Q: The target is endoribonuclease YbeY from Protochlamydia amoebophila, with this sequence: MIVIINASNEQHDLKFSLANLDAIVKEVIQKEQQTCDEVNIYFVDTATICKLHLDYFNDDTPTDCISFPMDKDENSPYKILGEIFVCPQTAIEYALSHELDPYEETTLYLVHGLLHLMGYDDLEENDFLIMKEAEIRHMTHLKKLELYIK

The starting minibinder is: MRIRIEALSDEIVRASVLDPDGRVLVSLTAPRERLRVRVSRDPETGRTRVIAIAYAEDGDIVSRTAAVALFDADDRVLRALRVHESFDRDLR

Modelled complex:
Amino acid sequence: MIVIINASNEQHDLKFSLANLDAIVKEVIQKEQQTCDEVNIYFVDTATICKLHLDYFNDDTPTDCISFPMDKDENSPYKILGEIFVCPQTAIEYALSHELDPYEETTLYLVHGLLHLMGYDDLEENDFLIMKEAEIRHMTHLKKLELYIK
Amino acid sequence: MRIRIEALSDEIVRASVLDPDGRVLVSLTAPRERLRVRVSRDPETGRTRVIAIAYAEDGDIVSRTAAVALFDADDRVLRALRVHESFDRDLR
């Protein structure tokens, strides 16, 4: 698989390396049988995610991730899947409240964002169930491979 | 007219953001009662932002999708895209 994964870790709240990121993203893309040439991933601090939240949803509170699917041009030879902004601080707070692992929660936010870029939705009850099932399937698979953000 | 709302069923609508020629730039499908639309203009740049936002809730999780278009002062399209997010309302 030849997919360019552009990643940037722009926050210091959760300390991790990007070493597993390529493998995580490629595994999800492959399991979904998605074709694309590029995906862009940003791990950002709370101030940045709040600004994005405000700019697009008029809501200046934190959120877990924000996804920007790229418009598809059916005749384009180069396919960019889109952009994902993940906020690890939100994952830390959720994980602490629920006695969960913040690294796994951050990985889940990335998987959730990727599924949105691939056309999964969660605006109706059936869509939400399909999204949740896909999240569980991918996270179970990734955990077996020990592919999570760490 | 910048936004068109089309009934797909008794409960479901499609919100489409249009260019000045009436072409659809971006759209979303959502329950009517969970759809909000907004048009705003930046007085300093003359840019117009057209947004349709839909949300859904399942337990503590809130998901939102926006269909957004940005126009310059001459009503030329600068950007049109869909944006997705989700969050746990207990952490708000």
């Amino acid at each position: 698989m030849i997919v360019i994964i552009n990643a940037s870790n722009e926050q210091h709240d959760l300390k991790f390396s990007l070493a597993n990121l390529d493998a995580i993203v490629k595994e999800v893309i492959q399991k979904e049988q998605q074709t694309c040439d590029e995906v862009n991933i940003y791990f950002v601090d709370t101030a940045t995610i709040c600004k994005l939240h405000l700019d697009y949803f008029n809501d200046d509170t934190p959120t877990d991730c924000i996804s920007f699917p790229m418009d598809k041009d059916e005749n384009s030879p180069y396919k960019i899947l889109g952009e994902i902004f993940v906020c690890p601080q939100t994952a830390i707070e959720y994980a602490l409240s629920h006695e969960l692992d913040p690294y796994e929660e951050t990985t889940l936010y990335l998987v959730h964002g990727l599924l949105h870029l691939m056309g999964y939705d969660d605006l109706e009850e059936n869509d939400f169930l399909i999204m949740k099932e896909a999240e569980i399937r991918h996270m179970t698979h990734l955990k077996k491979l020990e592919l999570y953000i760490k | 007219m910048r936004i068109r709302i089309e009934a797909l069923s008794d409960e479901i609508v499609r919100a489409s953001v249009l260019d000045p020629d009436g072409r659809v730039l971006v759209s979303l499908t959502a329950p009517r009662e969970r759809l909000r639309v907004r048009v705003s203009r930046d007085p300093e740049t003359g840019r117009t932002r057209v947004i349709a936002i839909a949300y859904a809730e399942d337990g503590d999780i809130v998901s939102r999708t926006a269909a957004v278009a940005l126009f310059d002062a001459d009503d030329r399209v600068l950007r049109a895209l869909r944006v997705h997010e989700s969050f746990d309302r207990d952490l708000r």

A: All structures and binding changes described here are computed predictions, not measurements.

Q: If the binder carries Tyr55Phe, does predicted binding suffer?

A: No, it is predicted to hold steady. Either ring only grazes the target's Leu123, so the hydroxyl seems dispensable. Elsewhere, binder Arg92 picks up contact with target Thr61. The starting design remains the template, meaning the best design so far, on which each trial builds.

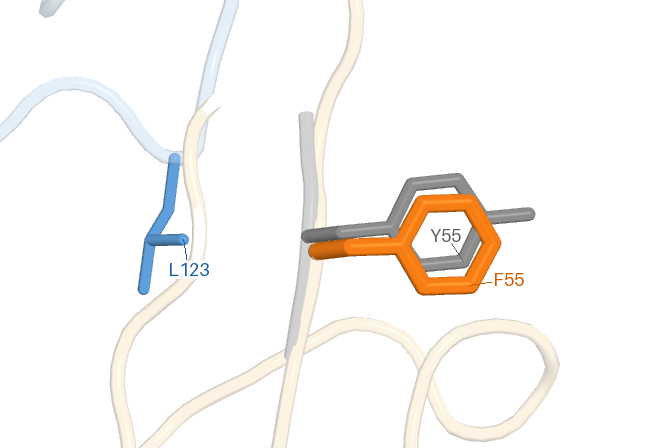
Tyr55Phe beside target Leu123, with the old side chain gray, the new one orange and target residues blue. Here and below, any dashes link polar atoms that lie close in one sampled model; the text follows the consensus of the predictions, so the two can differ.

Q: Is the Arg64Val variant predicted to bind less well than the template?

A: Yes, weaker binding is predicted. Arg64, on the binder's sixth strand, hydrogen-bonds to target His53, lies against Phe57 and forms a salt bridge with Asp59. A short, uncharged valine presumably cannot replace that, though the variant cannot be placed reliably on the target.

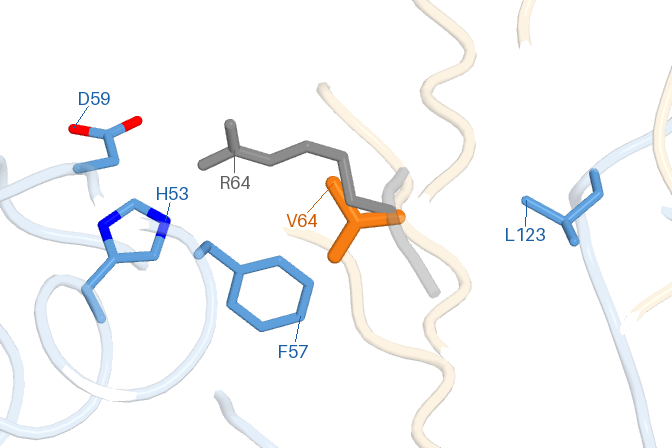
Arg64Val laid onto the template's pose, with target His53, Phe57 and Asp59.

Q: True or false: with Val83Lys, the binder is no longer expected to bind as well as the template.

A: True, it is predicted to bind less well. Val83, on the seventh strand, nestles among the target's Tyr56, Phe57 and Phe68. Burying a charge among those rings is probably costly, but the variant's binding geometry is uncertain.

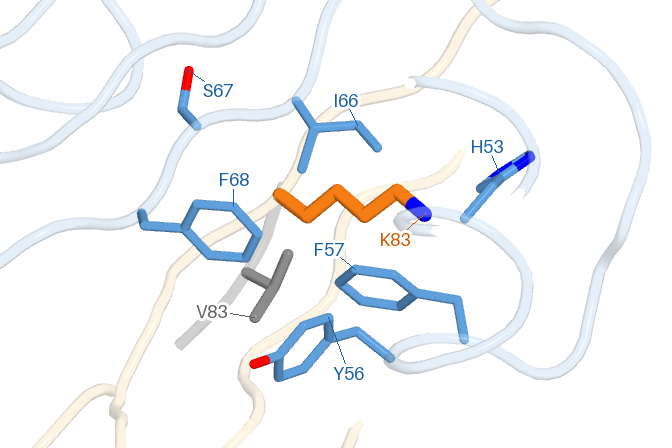
Val83Lys with target Tyr56, Phe57 and Phe68.

Q: How's binding affected by Ala54Asp?

A: Negatively, in the prediction. Ala54, on the fifth strand, rests against the target's Leu123, and a carboxylate is likely a poor partner for that hydrophobic side chain. No dependable bound structure emerges to show where the aspartate goes.

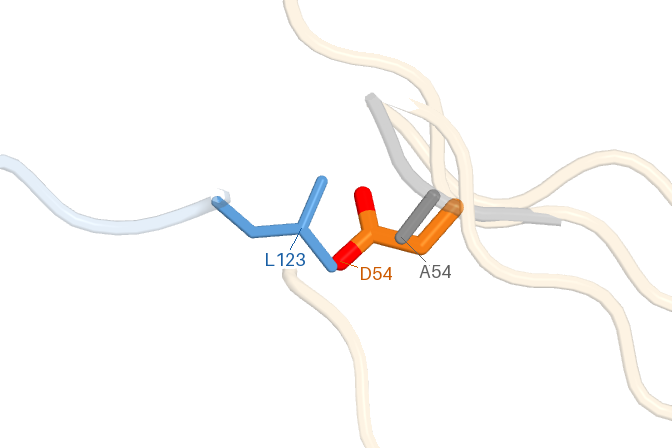
Ala54Asp with target Leu123.

Q: If Leu70Phe is introduced, does modelled binding suffer?

A: No, predicted binding improves greatly. Leu70, on the sixth strand, has no consistent target contact, whereas phenylalanine reaches the target's Tyr56, suggesting that the larger ring supplies missing aromatic packing. Binder Val68 also meets that tyrosine, and binder Arg49 adds hydrogen bonds to target Asn58 and the Leu54 backbone, although binder Arg82 loses its salt bridge to target Asp121. This variant becomes the template.

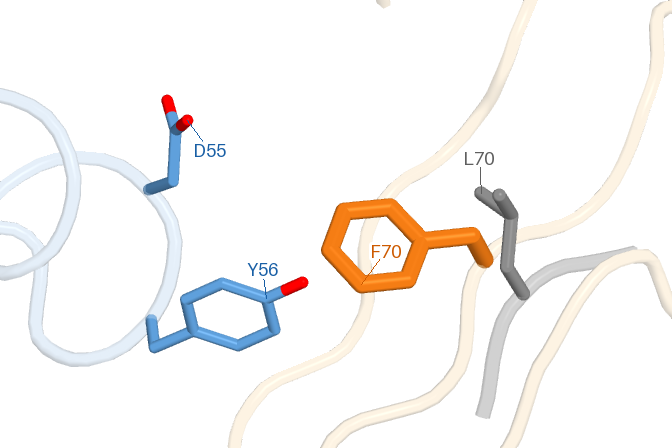
Leu70Phe with target Asp55 and Tyr56.

Q: Is weaker binding predicted for Arg49Pro/Arg82Met?

A: Yes, much weaker binding is predicted. Arg49, on the fifth strand, hydrogen-bonds to the target's Asn58 and the backbone of Leu54 and Asp55. Proline loses all of this and may also distort the strand. On the seventh strand, Met82 settles against target Pro69, which arginine only brushes. Proline is the likelier cause, but the trial doesn't separate the substitutions.

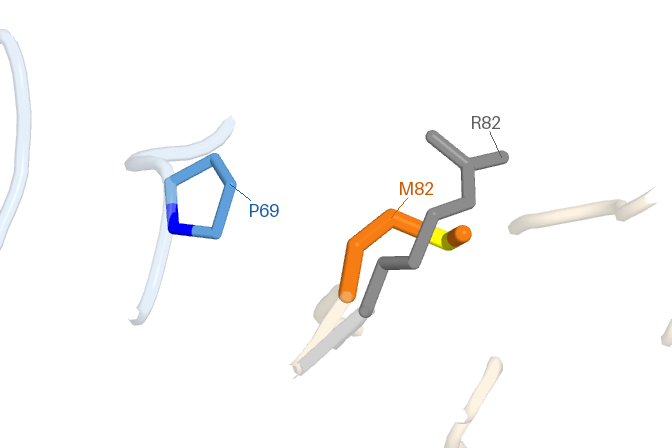
Arg82Met with target Pro69.

Q: True or false: with Arg64Lys, the binder is predicted to bind less well than the template.

A: True, according to the prediction. Lysine keeps both the packing against target Phe57 and the salt bridge with Asp59, so these contacts don't explain the decline. Farther away, binder Ser86 and Phe87 lose contacts with the target's Thr63 and Asp64 segment, while others appear, including binder Ile61 against target Phe128. Positive charge alone appears insufficient here.

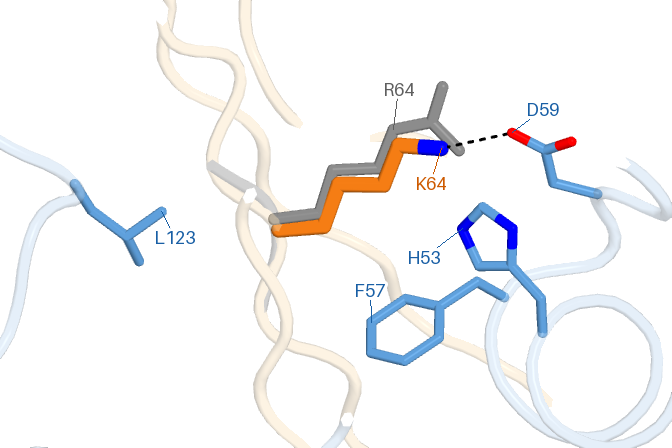
Arg64Lys with target His53, Phe57 and Asp59.

Q: How's binding affected by Asp58His?

A: Positively, as modelled. Asp58, on the fifth strand, leans on the target's Phe128. Histidine keeps that contact and adds hydrogen bonds to target Glu125 and the backbone of Asp122 and Leu123. Removing a negative charge beside this acidic stretch plausibly helps. Binder Ile61 and Ser63 gain contacts nearby, while binder Ala54 and Ser86 give some up. The template now includes His58.

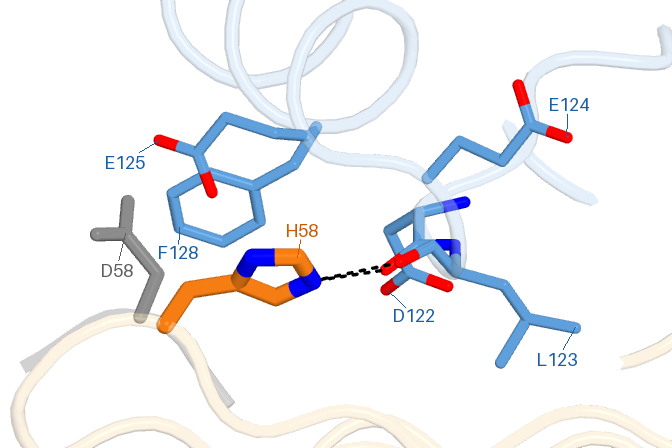
Asp58His with target Asp122, Leu123, Glu125 and Phe128.

Q: If Ile53Tyr is made, does predicted binding suffer?

A: Yes, it is expected to. Ile53, on the fifth strand, presses against the target's Phe57, but tyrosine finds no lasting contact. The longer, polar-tipped ring probably fits poorly where a compact hydrophobic side chain sits comfortably.

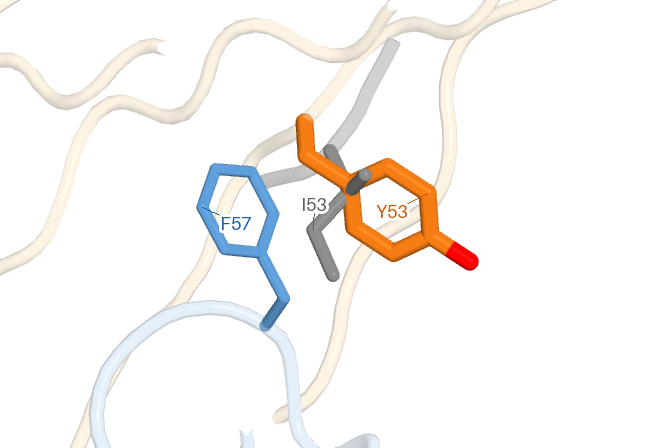
Ile53Tyr with target Phe57.

Q: Would Arg79Ile/Leu91Tyr be expected to bind less well than the template?

A: No, comparable binding is expected. On the seventh strand, isoleucine gives up Arg79's hydrogen bond to target Tyr56 and salt bridge with target Glu83. In the binder's terminal loop, position 91 shifts from the target's Tyr94 to Glu93. Either these contacts matter little or the effects offset each other. Neither substitution is kept.

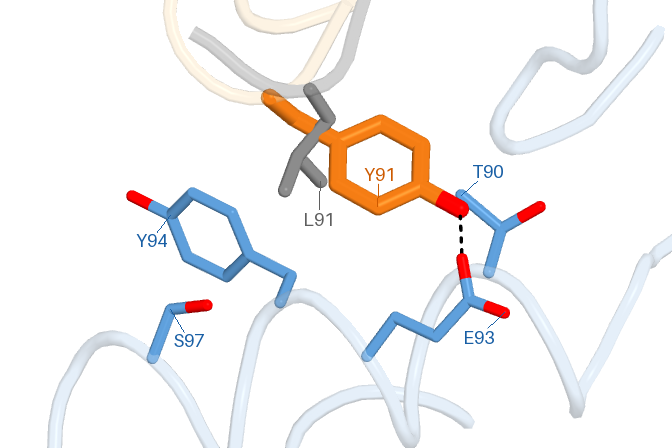
Leu91Tyr with target Glu93 and Tyr94.

Q: True or false: with Arg38Tyr/Tyr55Gln, the binder falls short of the template's predicted binding.

A: False; it is predicted to bind better, and both substitutions join the template. On the fourth strand, Tyr38 lies against target Asn58 just as arginine does, and Gln55, like tyrosine, only skims target Leu123. The benefit may be indirect: binder Ile51 now meets target Tyr56 and binder Ala54 regains target Leu123, though binder Arg64 loses packing against target Asp59. Neither substitution can be credited alone.

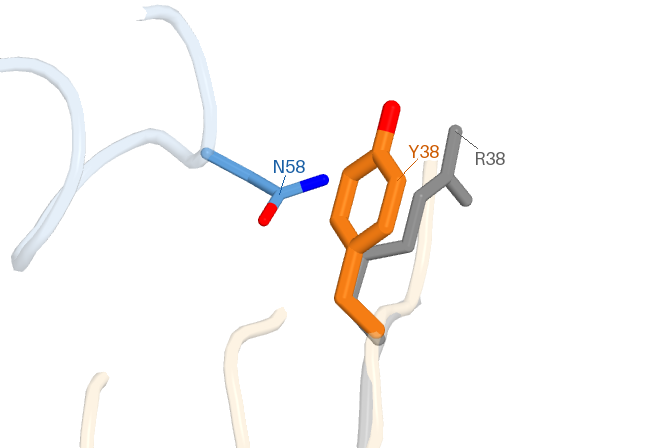
Arg38Tyr with target Asn58.

Q: How's binding affected by Pro31Leu?

A: It isn't, really, in the prediction. Neither residue at this third-strand position holds a contact with the target. Binder Ala54 and Thr65 lose touch with target Leu123, and binder Arg64 loses its hydrogen bond to target His53, at no evident cost. The template stays.

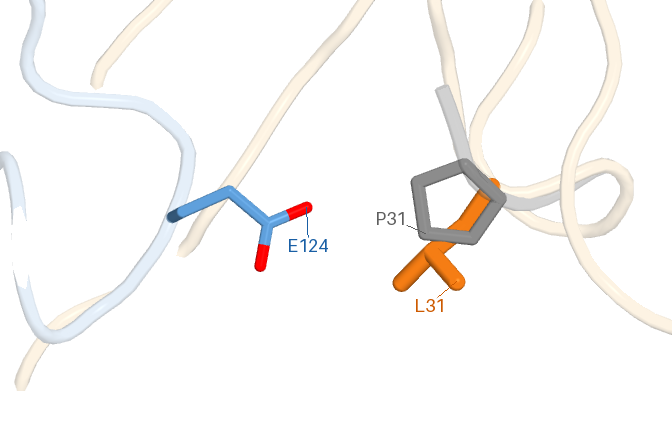
Pro31Leu with target Glu124.

Q: If the binder takes Ser63Arg/Val83Met, does computed binding suffer?

A: Yes, predicted binding suffers badly. On the sixth strand, Ser63's hydrogen bonds to the target's Asp122 give way to a salt bridge, and the arginine also reaches target His112. Met83 keeps valine's aromatic neighbors and adds target Ile66. Meanwhile, binder Ser86 loses its hydrogen bond to target His112, and binder Ala54 parts from target Leu123. The larger side chains may crowd the interface, but either or both could be responsible.

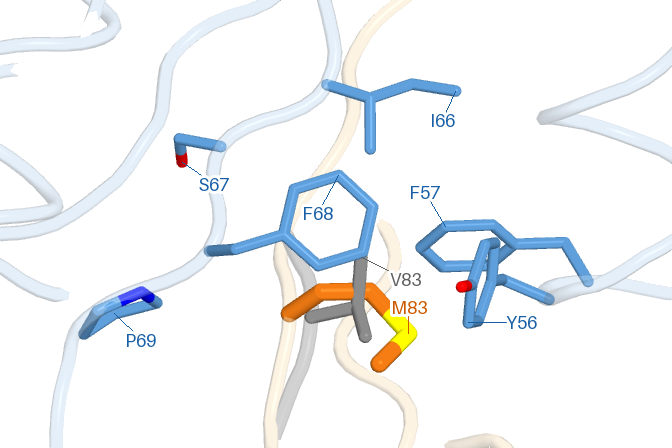
Val83Met with target Tyr56, Phe57, Ile66 and Phe68.

Q: Would weaker binding be expected from Pro31Arg/His84Gln?

A: No, similar binding is expected, so the template is unchanged. Arg31 forms a salt bridge with target Glu124, which proline cannot. On the seventh strand, Gln84 loses histidine's contact with target Pro69 but adds a hydrogen bond to His116. Its backbone still pairs with target Ser67, which may explain the tolerance. Contacts lost at binder Thr65 and Ser86 could offset any gain.

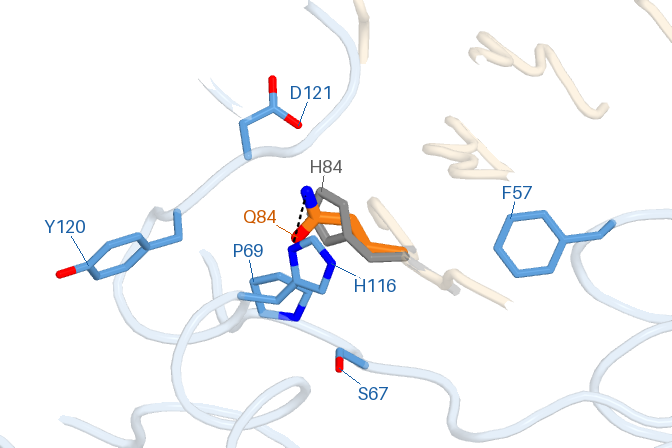
His84Gln with target Ser67, Pro69 and His116.

Q: True or false: with Arg92His, the binder is no longer predicted to bind as well as the template.

A: False; it is modelled to bind just as well. At the binder's tail, both residues touch the target's Pro62 and hydrogen-bond to its backbone. Histidine trades a hydrogen bond to target Thr61 for packing, apparently an even exchange. The template keeps arginine.

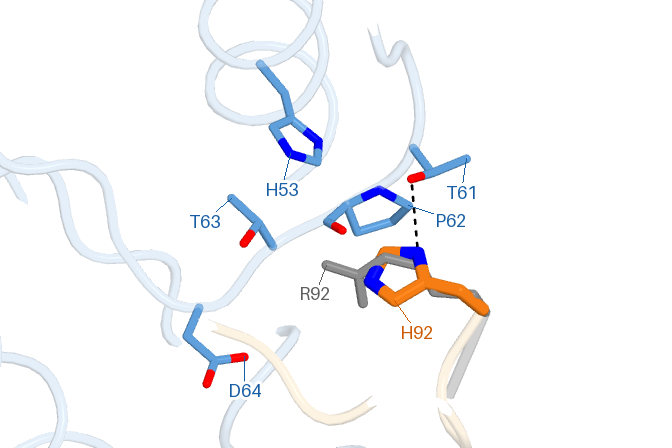
Arg92His with target Thr61 and Pro62.

Q: How's binding affected by Ala66Ser/Leu81Asp?

A: Hardly at all, as computed. On the sixth strand, Ser66 retains alanine's contact with target Phe57 and adds a hydrogen bond to the Tyr56 backbone. On the seventh, Asp81 keeps leucine's contact with target Phe68 but loses Tyr56. Binder Phe70 now touches target Asp55, whose backbone loses its bond to binder Arg49. Gains and losses may cancel, and the pair isn't carried forward.

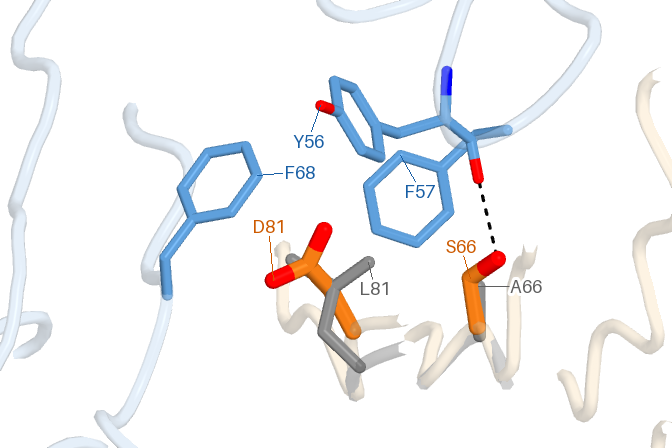
Ala66Ser/Leu81Asp with target Tyr56, Phe57 and Phe68.

Q: If His58Asn/Arg92Tyr is made, does modelled binding suffer?

A: No, it is predicted to hold steady, and the template stands. Asn58 still rests on target Phe128 but lacks histidine's hydrogen bonds, while Tyr92 lets go of target Thr61 and Pro62. Those bonds therefore seem inessential. Histidine's advantage over aspartate may lie mainly in removing the negative charge, as asparagine does too, though the paired substitution clouds that reading.

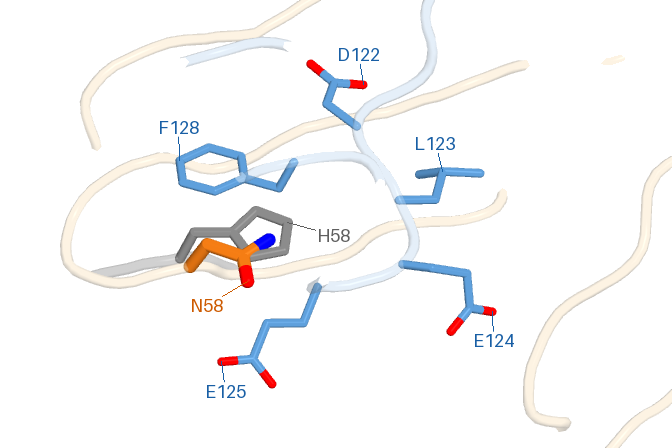
His58Asn with target Asp122, Leu123, Glu125 and Phe128.

Q: Would the Ser63Thr variant be expected to bind less well than the template?

A: No, comparable binding is predicted. Threonine keeps the hydrogen bond to the target's Asp122 backbone, loses the one to its side chain and gains contact with Phe128. Binder Arg49 also drops its bond to the target's Asp55 backbone. Either small hydroxyl residue seems to fit, and serine stays.

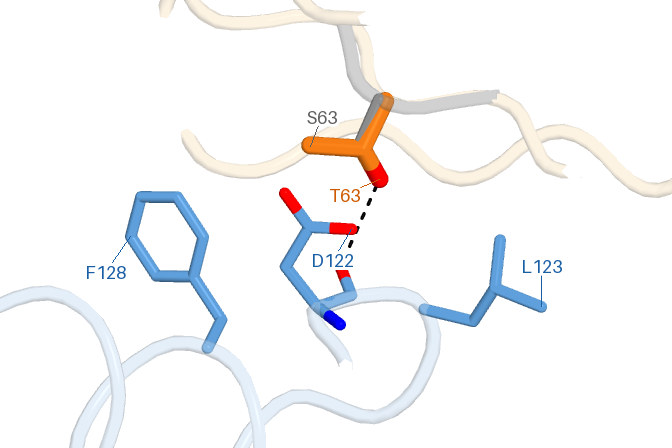
Ser63Thr with target Asp122, Leu123 and Phe128.

Q: Which design is best overall?

A: The one carrying Arg38Tyr/Tyr55Gln/Asp58His/Leu70Phe. It is predicted to bind far better than the start, with a confidently modelled interface. Its sequence is: MRIRIEALSDEIVRASVLDPDGRVLVSLTAPRERLRVYVSRDPETGRTRVIAIAQAEHGDIVSRTAAVAFFDADDRVLRALRVHESFDRDLR

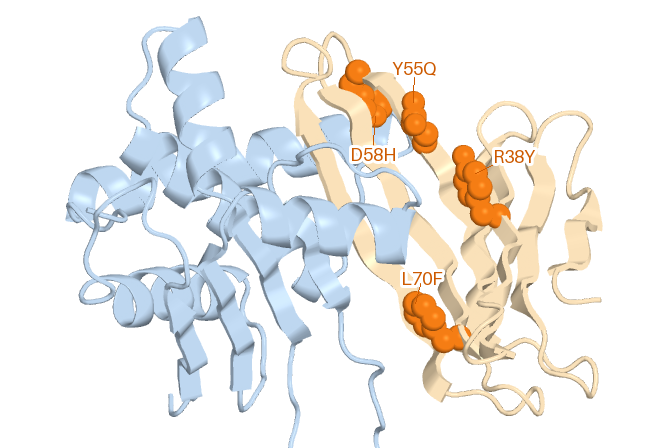
The final complex, with the target pale blue, the binder pale orange and side chains that differ from the start as orange spheres.

Q: What does this target want from a binder?

A: The predictions favor hydrophobic cover for the target's Tyr56, Phe57 and Phe68: an aromatic ring at binder position 70 and compact, branched side chains at 53 and 83. Beside that patch, they favor binder Arg64 facing target Asp59, where even lysine falls short, and probably binder Arg49 bonding to the target's backbone. Binder position 84 pairs with target Ser67 through its backbone, as either histidine or glutamine.

Along the target's stretch from Asp122 to Phe128, they favor alanine at binder position 54, serine or threonine at 63, and a nonacidic polar residue such as histidine at 58. Binder Tyr38 and Gln55 are favored as a pair, while positions 31, 91 and 92 appear tolerant.

They disfavor aspartate at binder position 54, lysine at 83 and tyrosine at 53, and strongly disfavor Arg49Pro/Arg82Met and Ser63Arg/Val83Met. The likely lesson is to keep charges out of snug hydrophobic contacts, proline out of contacting strands, and extra bulk away from positions that already fit.